# A nanobody against a Streptomyces peptidase inhibitor

The target is a peptidase inhibitor family I36 protein from Streptomyces: MRVQLATLGSAAALVLALGTASAQPASAAPAAGWDRCPNGYFCIFDGVDGNGTIAWFRSGSPDLRGQSMDNRTSSYWNRNGDQWALYDGYNYGSGCFTVHSGARANLPSRFPSLDNVFSSLQKGGCG

The starting nanobody, numbered sequentially along its chain: QVQLQESGGGLVQAGGSLRLTCALSERVSDSYILGWFRQPPGKEREFVASLRLSKGKTHYTDSVKGRFTISRDNAENTLYLQMNSLKTEDTAVYYCAAQKFSFDFRPEYVDYWGQGTQVTVSS

Folding the sequences together gives this model.
Amino acid sequence: MRVQLATLGSAAALVLALGTASAQPASAAPAAGWDRCPNGYFCIFDGVDGNGTIAWFRSGSPDLRGQSMDNRTSSYWNRNGDQWALYDGYNYGSGCFTVHSGARANLPSRFPSLDNVFSSLQKGGCG
Amino acid sequence: QVQLQESGGGLVQAGGSLRLTCALSERVSDSYILGWFRQPPGKEREFVASLRLSKGKTHYTDSVKGRFTISRDNAENTLYLQMNSLKTEDTAVYYCAAQKFSFDFRPEYVDYWGQGTQVTVSS
Repeated sequence: MRVQLATLGSAAALVLALGTASAQPASAAPAAGWDRCPNGYFCIFDGVDGNGTIAWFRSGSPDLRGQSMDNRTSSYWNRNGDQWALYDGYNYGSGCFTVHSGARANLPSRFPSLDNVFSSLQKGGCG
Repeated sequence: QVQLQESGGGLVQAGGSLRLTCALSERVSDSYILGWFRQPPGKEREFVASLRLSKGKTHYTDSVKGRFTISRDNAENTLYLQMNSLKTEDTAVYYCAAQKFSFDFRPEYVDYWGQGTQVTVSS
């Protein structure tokens, strides 16, 4: 017997959900690009130019595994009014890199050694 | 003051291997990046490989990926560079470097340099 009810294609899809889901809009907002970063937030992306998986923050994260972004940041945009500290250790540990308000960069081209290294981040600069 | 001393350089034929060692005079915190730069004849010092002491993440310049391996084992005061499949363009003075992370790993921001060890790859 086919698992018709489980066929994702029709069902899950169905996604229905897939068909009209409102939750998807947030995750399905512009599929790419910097503009997915909401005003007032600090945003990190696992691709360049604001592409790929995004996470955004108003205060920070002690462990980017919680956002599935640990060691995955390849671009960032600080649309928050404060400077932010990005750490290559968990729990705001180890080394620290400051991102000033308004700053936006692609790590592989501008700061190659910082690509894919951050594990925690928080509002407020280093030190 | 942290002092760095490289060893293991020398003359080797293309296709060969060398293992560079960098001894640090004291332990550094896990906020440091350790790594290797090289200076080819007549050129400026260029990045080769780095190892972040926080979580052990490594990074390599494209021309050495798959051929060079940076590591640090149980002797946390010793950094290695295993260089395989060497090419004549790998000829350079190799420098061990340590930088407290606060910016990109670049010669301008390195806090401590070794004296360098010559690697010469003959065809």

All structures and outcomes here come from computer prediction, and none has been confirmed by experiment.

## 1. F105->Y

Predicted binding with F105->Y worsens sharply. The binder's F105, in CDR3, hydrogen-bonds to target S113 through its backbone, which tyrosine could also do. Yet the mutant cannot be placed reliably on the target, and the contacts do not explain why. The starting design remains the running best.

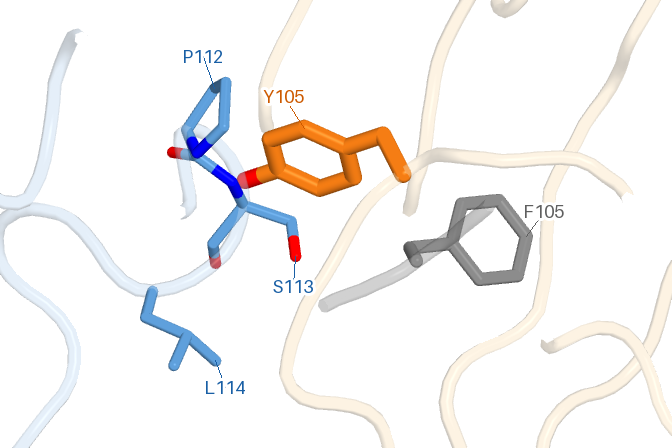
F105->Y laid onto the earlier design's pose, with the old side chain gray, the new one orange and target P112, S113 and L114 blue. These views use one predicted model apiece and draw its polar contacts as dashes; only those that persist from model to model count as bonds in the text.

## 2. I33->F/F103->I

For this binder, I33->F/F103->I is predicted to help binding. In CDR1, I33 has no steady partner, whereas phenylalanine reaches S113 and L114 on a target helix. In CDR3, F103 rests against target F97 and F111, which isoleucine only brushes. The new CDR1 contact may outweigh that loss, though neither replacement is tested alone. Both are carried forward as the running best.

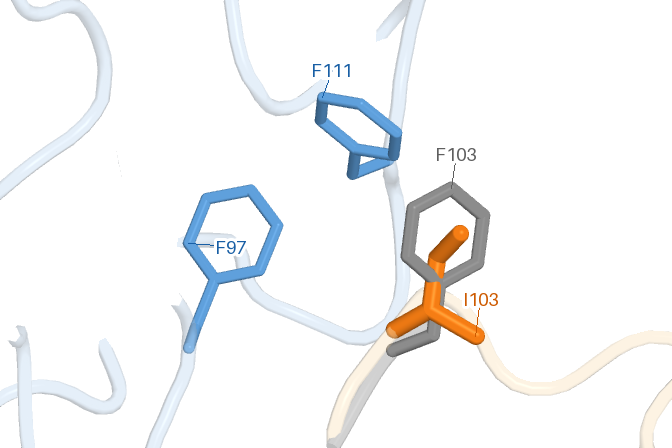
F103->I beside target F97 and F111.

## 3. D104->E

Next to the running best, the D104->E mutant is expected to bind much worse. The binder's D104 lies against target F111 and P112 and hydrogen-bonds to the side chain and backbone of target S113. Glutamate, one carbon longer, keeps all of this, so the contacts leave the drop unexplained.

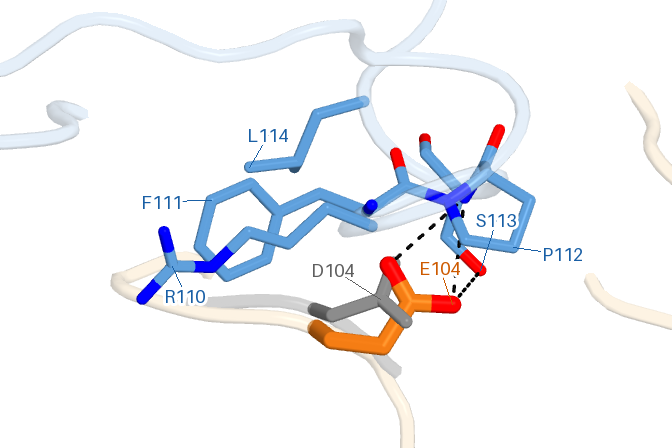
D104->E beside target F111, P112 and S113.

## 4. K57->W

In the K57->W mutant, modelled recognition of the target is far poorer than in the running best. K57, in CDR2, lies along target loop residues N116 and V117. With tryptophan, no dependable complex emerges, perhaps because a broad, rigid ring cannot follow the path of a flexible lysine.

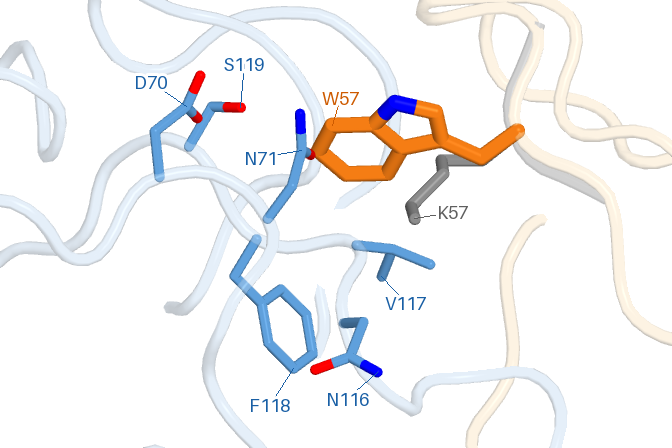
K57->W laid onto the earlier design's pose, near target N116 and V117.

## 5. S31->G/F101->P/S102->N/D104->S

The computed outcome of S31->G/F101->P/S102->N/D104->S is a large loss, and the binder's position becomes uncertain. Its two serines only graze the target, but F101 nestles among target D88, G95, C96, L114, V117 and F118. Proline removes that ring and constrains CDR3, while serine shortens the side chain that reaches target S113. Either could contribute.

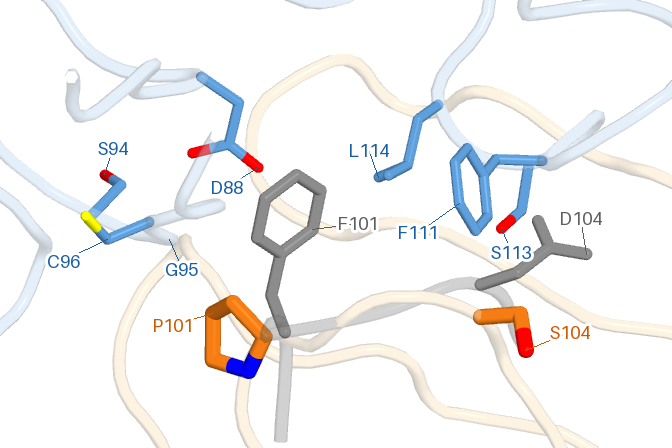
F101->P and D104->S near target D88, G95, C96, S113 and L114.

## 6. F101->M/D104->E

Predicted binding with F101->M/D104->E worsens greatly. Methionine still meets target D88, G95 and L114 but loses C96, V117 and F118. The binder's E104 keeps the bonds to target S113, while its K55 loses a salt bridge to target D70. Since D104->E alone is already costly in this background, methionine cannot be singled out.

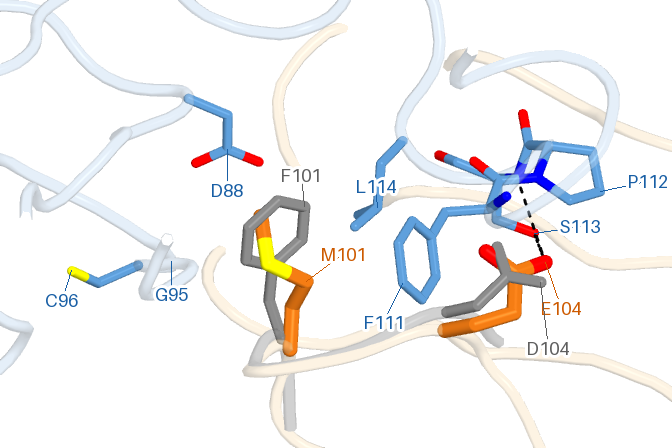
F101->M and D104->E beside target D88, G95, F111, S113 and L114.

## 7. R52->K/K55->L

For this binder, R52->K/K55->L is expected to hinder binding severely, and no trustworthy arrangement is found. In CDR2, R52 forms a salt bridge with target D88. K55 forms one with target D70 and hydrogen-bonds to target N71, S119 and the backbone of D88 and V117. Lysine keeps the charge at 52, but a leucine side chain cannot make polar bonds, so position 55 is the likelier cause.

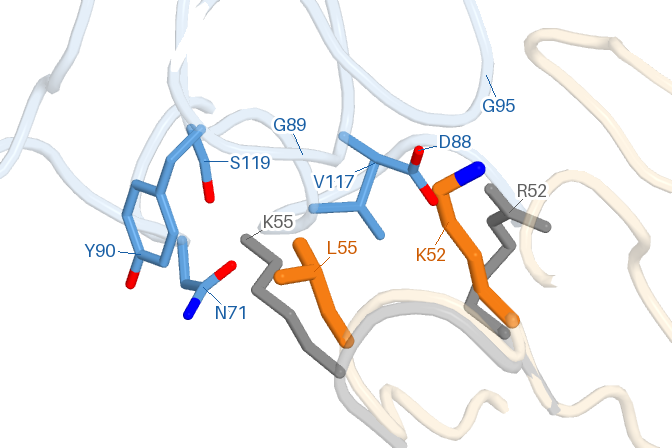
R52->K and K55->L laid onto the earlier design's pose, near target N71, D88, V117 and S119.

## 8. D30->Y/I103->V

Next to the running best, the D30->Y/I103->V mutant is predicted to bind worse. In CDR1, a faint contact with target S94 becomes a hydrogen bond from the backbone of Y30. The smaller V103 skims only target L114, losing the light contact with F97 and F111. Retreat from these aromatics may be the cost, though tyrosine could share the blame.

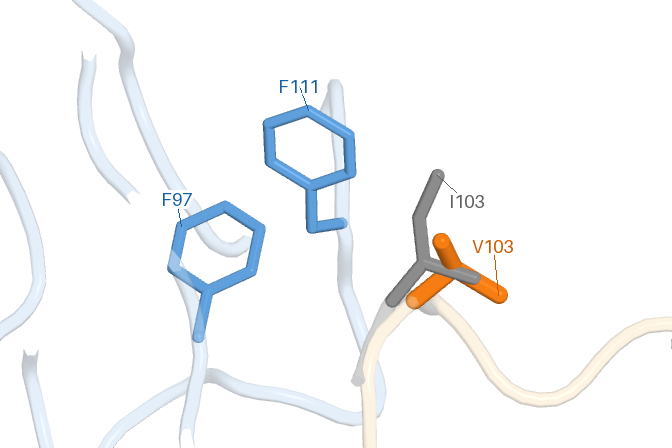
I103->V beside target F97 and F111.

## 9. S50->L/F101->I/I103->F/D104->Y

In the S50->L/F101->I/I103->F/D104->Y mutant, computed recognition is far poorer than in the running best, with no settled binding mode. F103 restores the starting residue. However, the branched I101 replaces a well-surrounded ring, and the bulky L50 and Y104 replace small polar residues near target S113. Crowding there is one possible explanation.

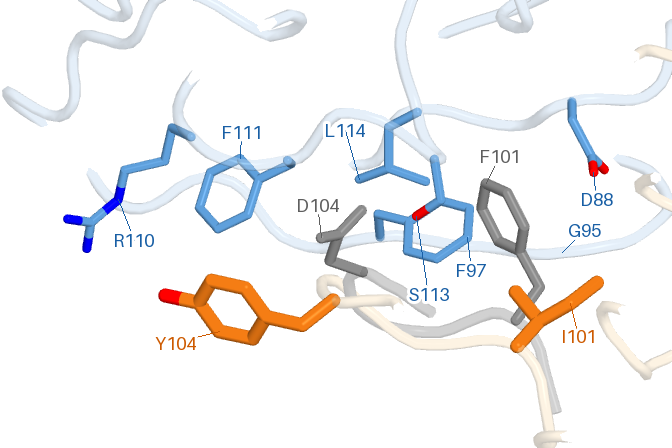
F101->I and D104->Y near target G95, F97, F111, S113 and L114.

## 10. S54->F

The predicted outcome of S54->F is a large loss. In CDR2, the serine hydroxyl can hydrogen-bond to target D88. Phenylalanine covers target D88, G89 and S94 but gives up that bond. More contact need not help: a nonpolar ring probably suits this carboxylate less than a small hydrogen-bond donor does.

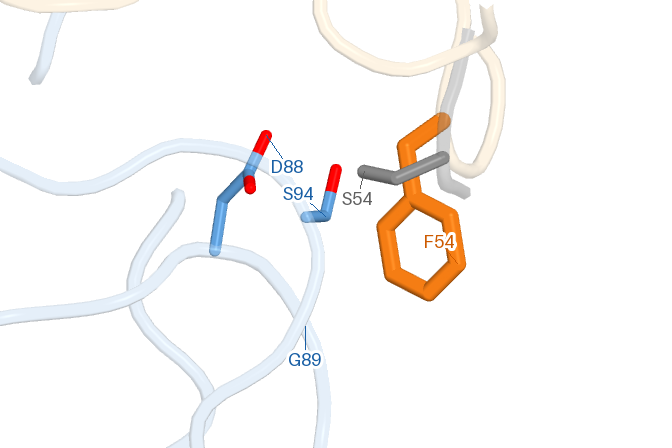
S54->F beside target D88, G89 and S94.

## 11. S50->D/F101->R

Modelled binding with S50->D/F101->R worsens markedly, and the complex is too uncertain to interpret. Arginine brings charge to a site lined partly by target L114, V117 and F118, while aspartate adds charge where the binder's S50 grazes target S113. Either charge might be costly to bury.

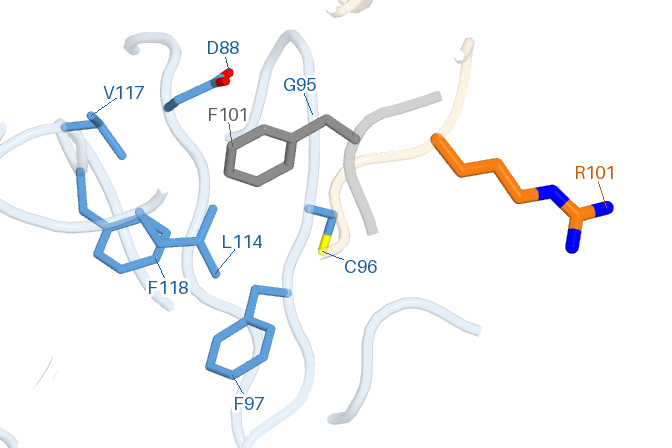
F101->R near target D88, C96, L114, V117 and F118.

## 12. H59->M

For this binder, H59->M is predicted to hinder binding greatly. H59, in CDR2, hydrogen-bonds to the backbone of target P112 and D115 and leans on S113 and D115. Methionine merely brushes target P112, and the binder's F33 and K57 lose touch with target L114 and N116, respectively. The polar ring seems to steady this edge of the interface.

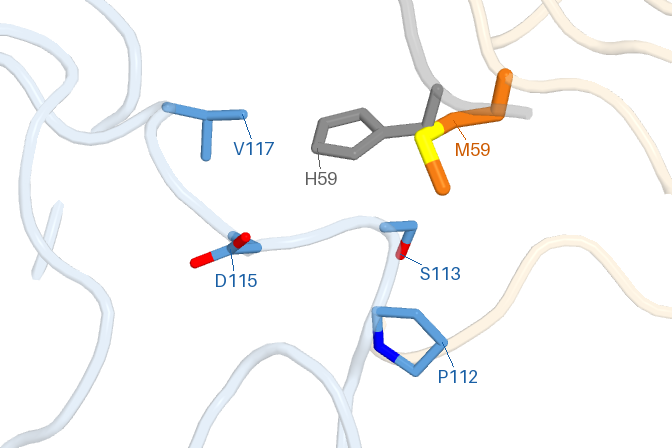
H59->M beside target P112, S113 and D115.

## 13. S54->L/K55->V/K57->N/S102->M

Next to the running best, the S54->L/K55->V/K57->N/S102->M mutant is expected to bind far worse, and it finds no convincing placement. Leucine and valine remove the CDR2 polar groups facing target D70, N71, D88 and S119. Asparagine shortens the reach toward target N116 and V117, and methionine adds bulk near target C96 and F97. The loss fits earlier CDR2 results but has no isolated cause.

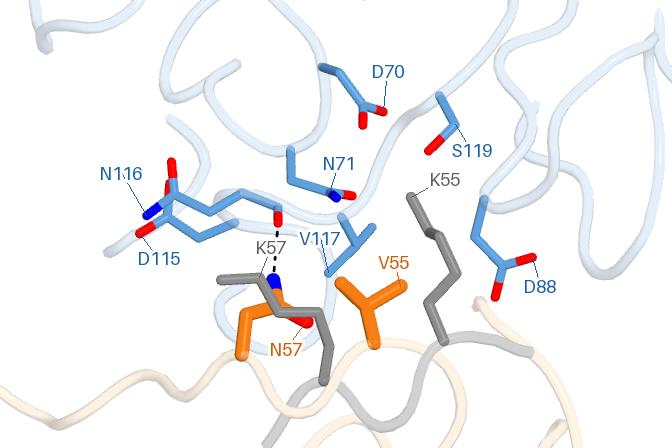
K55->V and K57->N near target D70, N71, D88, N116 and V117.

## 14. R52->L

In the R52->L mutant, predicted recognition is improved over the running best. Leucine gives up the salt bridge with target D88 and settles against target V117. The binder's K55 loses its own bridge to target D70 but fits more closely against N71, D88 and V117. Snug nonpolar contact appears to be worth more here than charge pairing. This mutant becomes the running best.

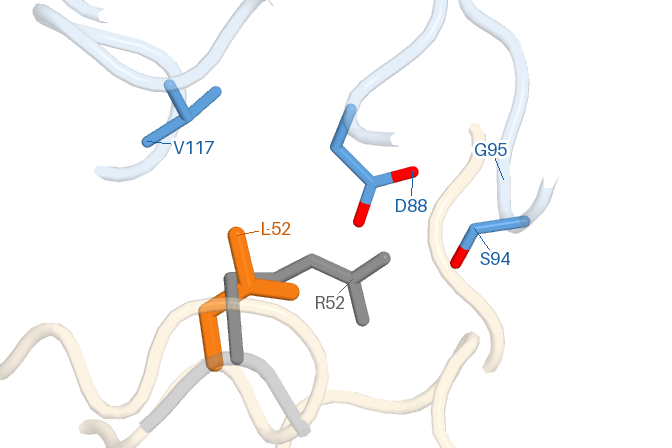
R52->L beside target D88 and V117.

## 15. I103->F/D104->E

The computed outcome of I103->F/D104->E is essentially no change. Binder position 103 trades contact with target F111 for F97, E104 preserves the bonds to target S113, and the binder's F101 gains a backbone-to-backbone hydrogen bond with target C96. Glutamate is tolerated this time, perhaps because L52 or F103 is present. The running best stays as it is.

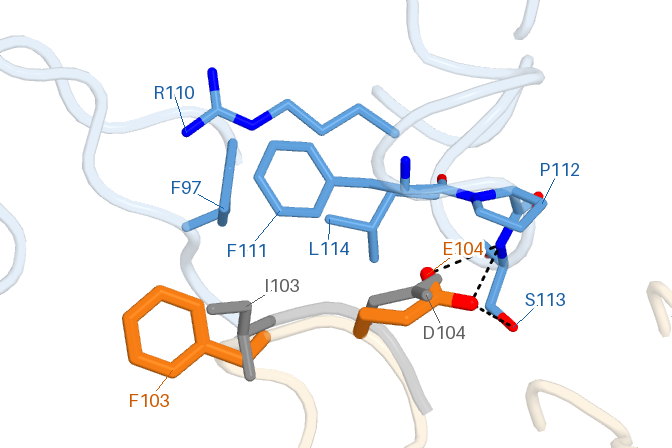
I103->F and D104->E beside target F97, F111, P112 and S113.

## 16. F101->M/I103->F/D104->E/R106->L

Predicted binding with F101->M/I103->F/D104->E/R106->L improves. Methionine loses the ring's contacts with target V117 and F118 but keeps D88, G95, C96 and L114, and its backbone bonds to that of C96. The binder's F103 meets both target F97 and F111, E104 holds target S113, and S50 gains a bond to that same serine. Neither residue at binder position 106 has a steady partner.

Comparison with mutant 15 points to M101, L106 or both as the source of the gain. Comparison with mutant 6 shows how much the effect of M101 and E104 depends on the surrounding sequence. All four replacements enter the running best.

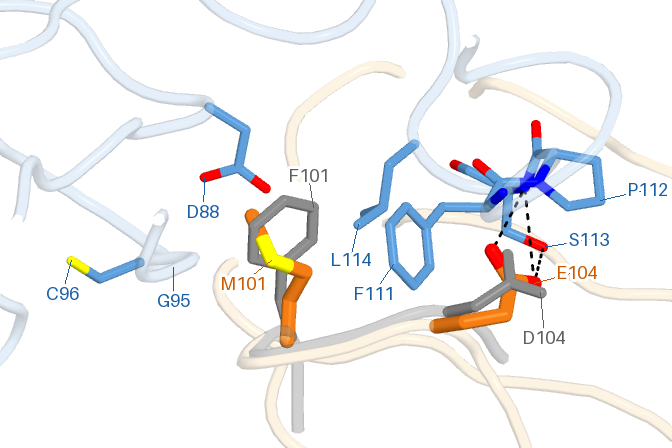
F101->M and D104->E beside target D88, C96, F111, S113 and L114.

## 17. E104->I

For this binder, E104->I is expected to hinder binding severely. Isoleucine still touches target F111 but loses P112 and the hydrogen bonds to S113. The binder's M101 also loses its backbone bond with target C96, and F103 leaves target F97. The carboxylate probably helps hold the rest of CDR3 in position.

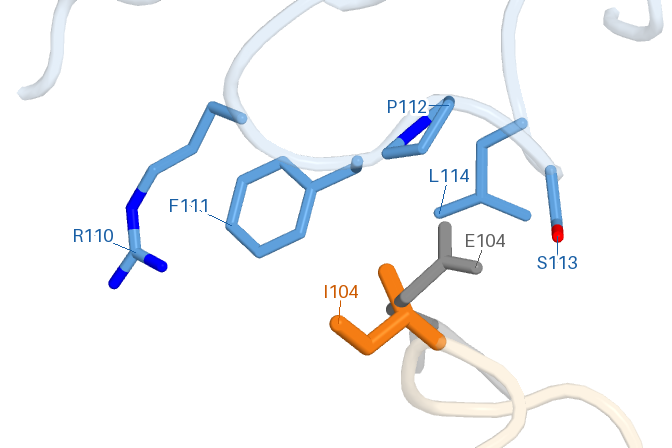
E104->I beside target F111, P112 and S113.

## 18. S31->N/S102->Y/F103->L/F105->Y

Next to the running best, the S31->N/S102->Y/F103->L/F105->Y mutant is predicted to bind far worse and cannot be positioned with confidence. Larger side chains replace the serines beside target S94, C96 and F97, and leucine removes the ring facing target F97 and F111. F105->Y was damaging alone in mutant 1 and may be so again, but the effects cannot be separated.

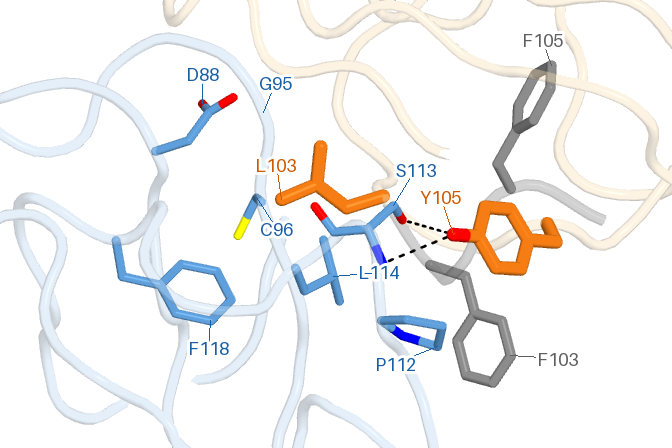
F103->L and F105->Y with target C96, P112, S113 and L114.

## The final design

The overall best is mutant 16: QVQLQESGGGLVQAGGSLRLTCALSERVSDSYFLGWFRQPPGKEREFVASLLLSKGKTHYTDSVKGRFTISRDNAENTLYLQMNSLKTEDTAVYYCAAQKMSFEFLPEYVDYWGQGTQVTVSS

It differs from the start by I33->F/R52->L/F101->M/D104->E/R106->L, with position 103 back to phenylalanine. It is predicted to bind far better than the starting design, through a confidently modelled interface.

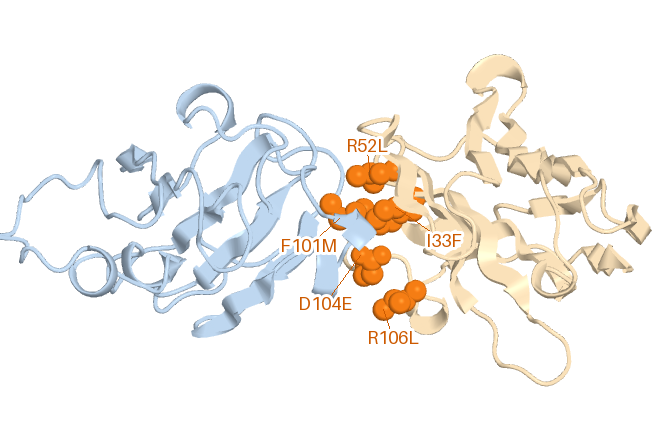
The final complex, with the target pale blue, the binder pale orange and side chains that differ from the start as orange spheres.

## What this target wants from a binder

The predictions favor hydrophobic side chains against the target's nonpolar patches: phenylalanine at binder position 33 against target S113 and L114, leucine at 52 against target V117, and phenylalanine at 103 against target F97 and F111. At binder position 101, they favor phenylalanine or, in the final setting, methionine, lying between target C96 and L114.

Around these, they favor well-placed polar groups. Binder position 104 calls for a carboxylate facing target S113, with the choice of aspartate or glutamate depending on the rest of the sequence. In CDR2, the preferred residues are serines at 50 and 54 for target S113 and D88, lysine at 55 for target N71 and S119, lysine at 57 along target D115 and V117, and histidine at 59 beside target P112.

The predictions argue against large rings at binder positions 54 and 57, methionine at 59, isoleucine at 104 and tyrosine at 105. Less certainly, since these come only in combinations, they disfavor aliphatic residues at 55 and proline, isoleucine or arginine at 101. Salt bridges to target D70 and D88 appear dispensable, whereas losing side-chain hydrogen bonds to target D88 or S113 goes with much weaker predicted binding.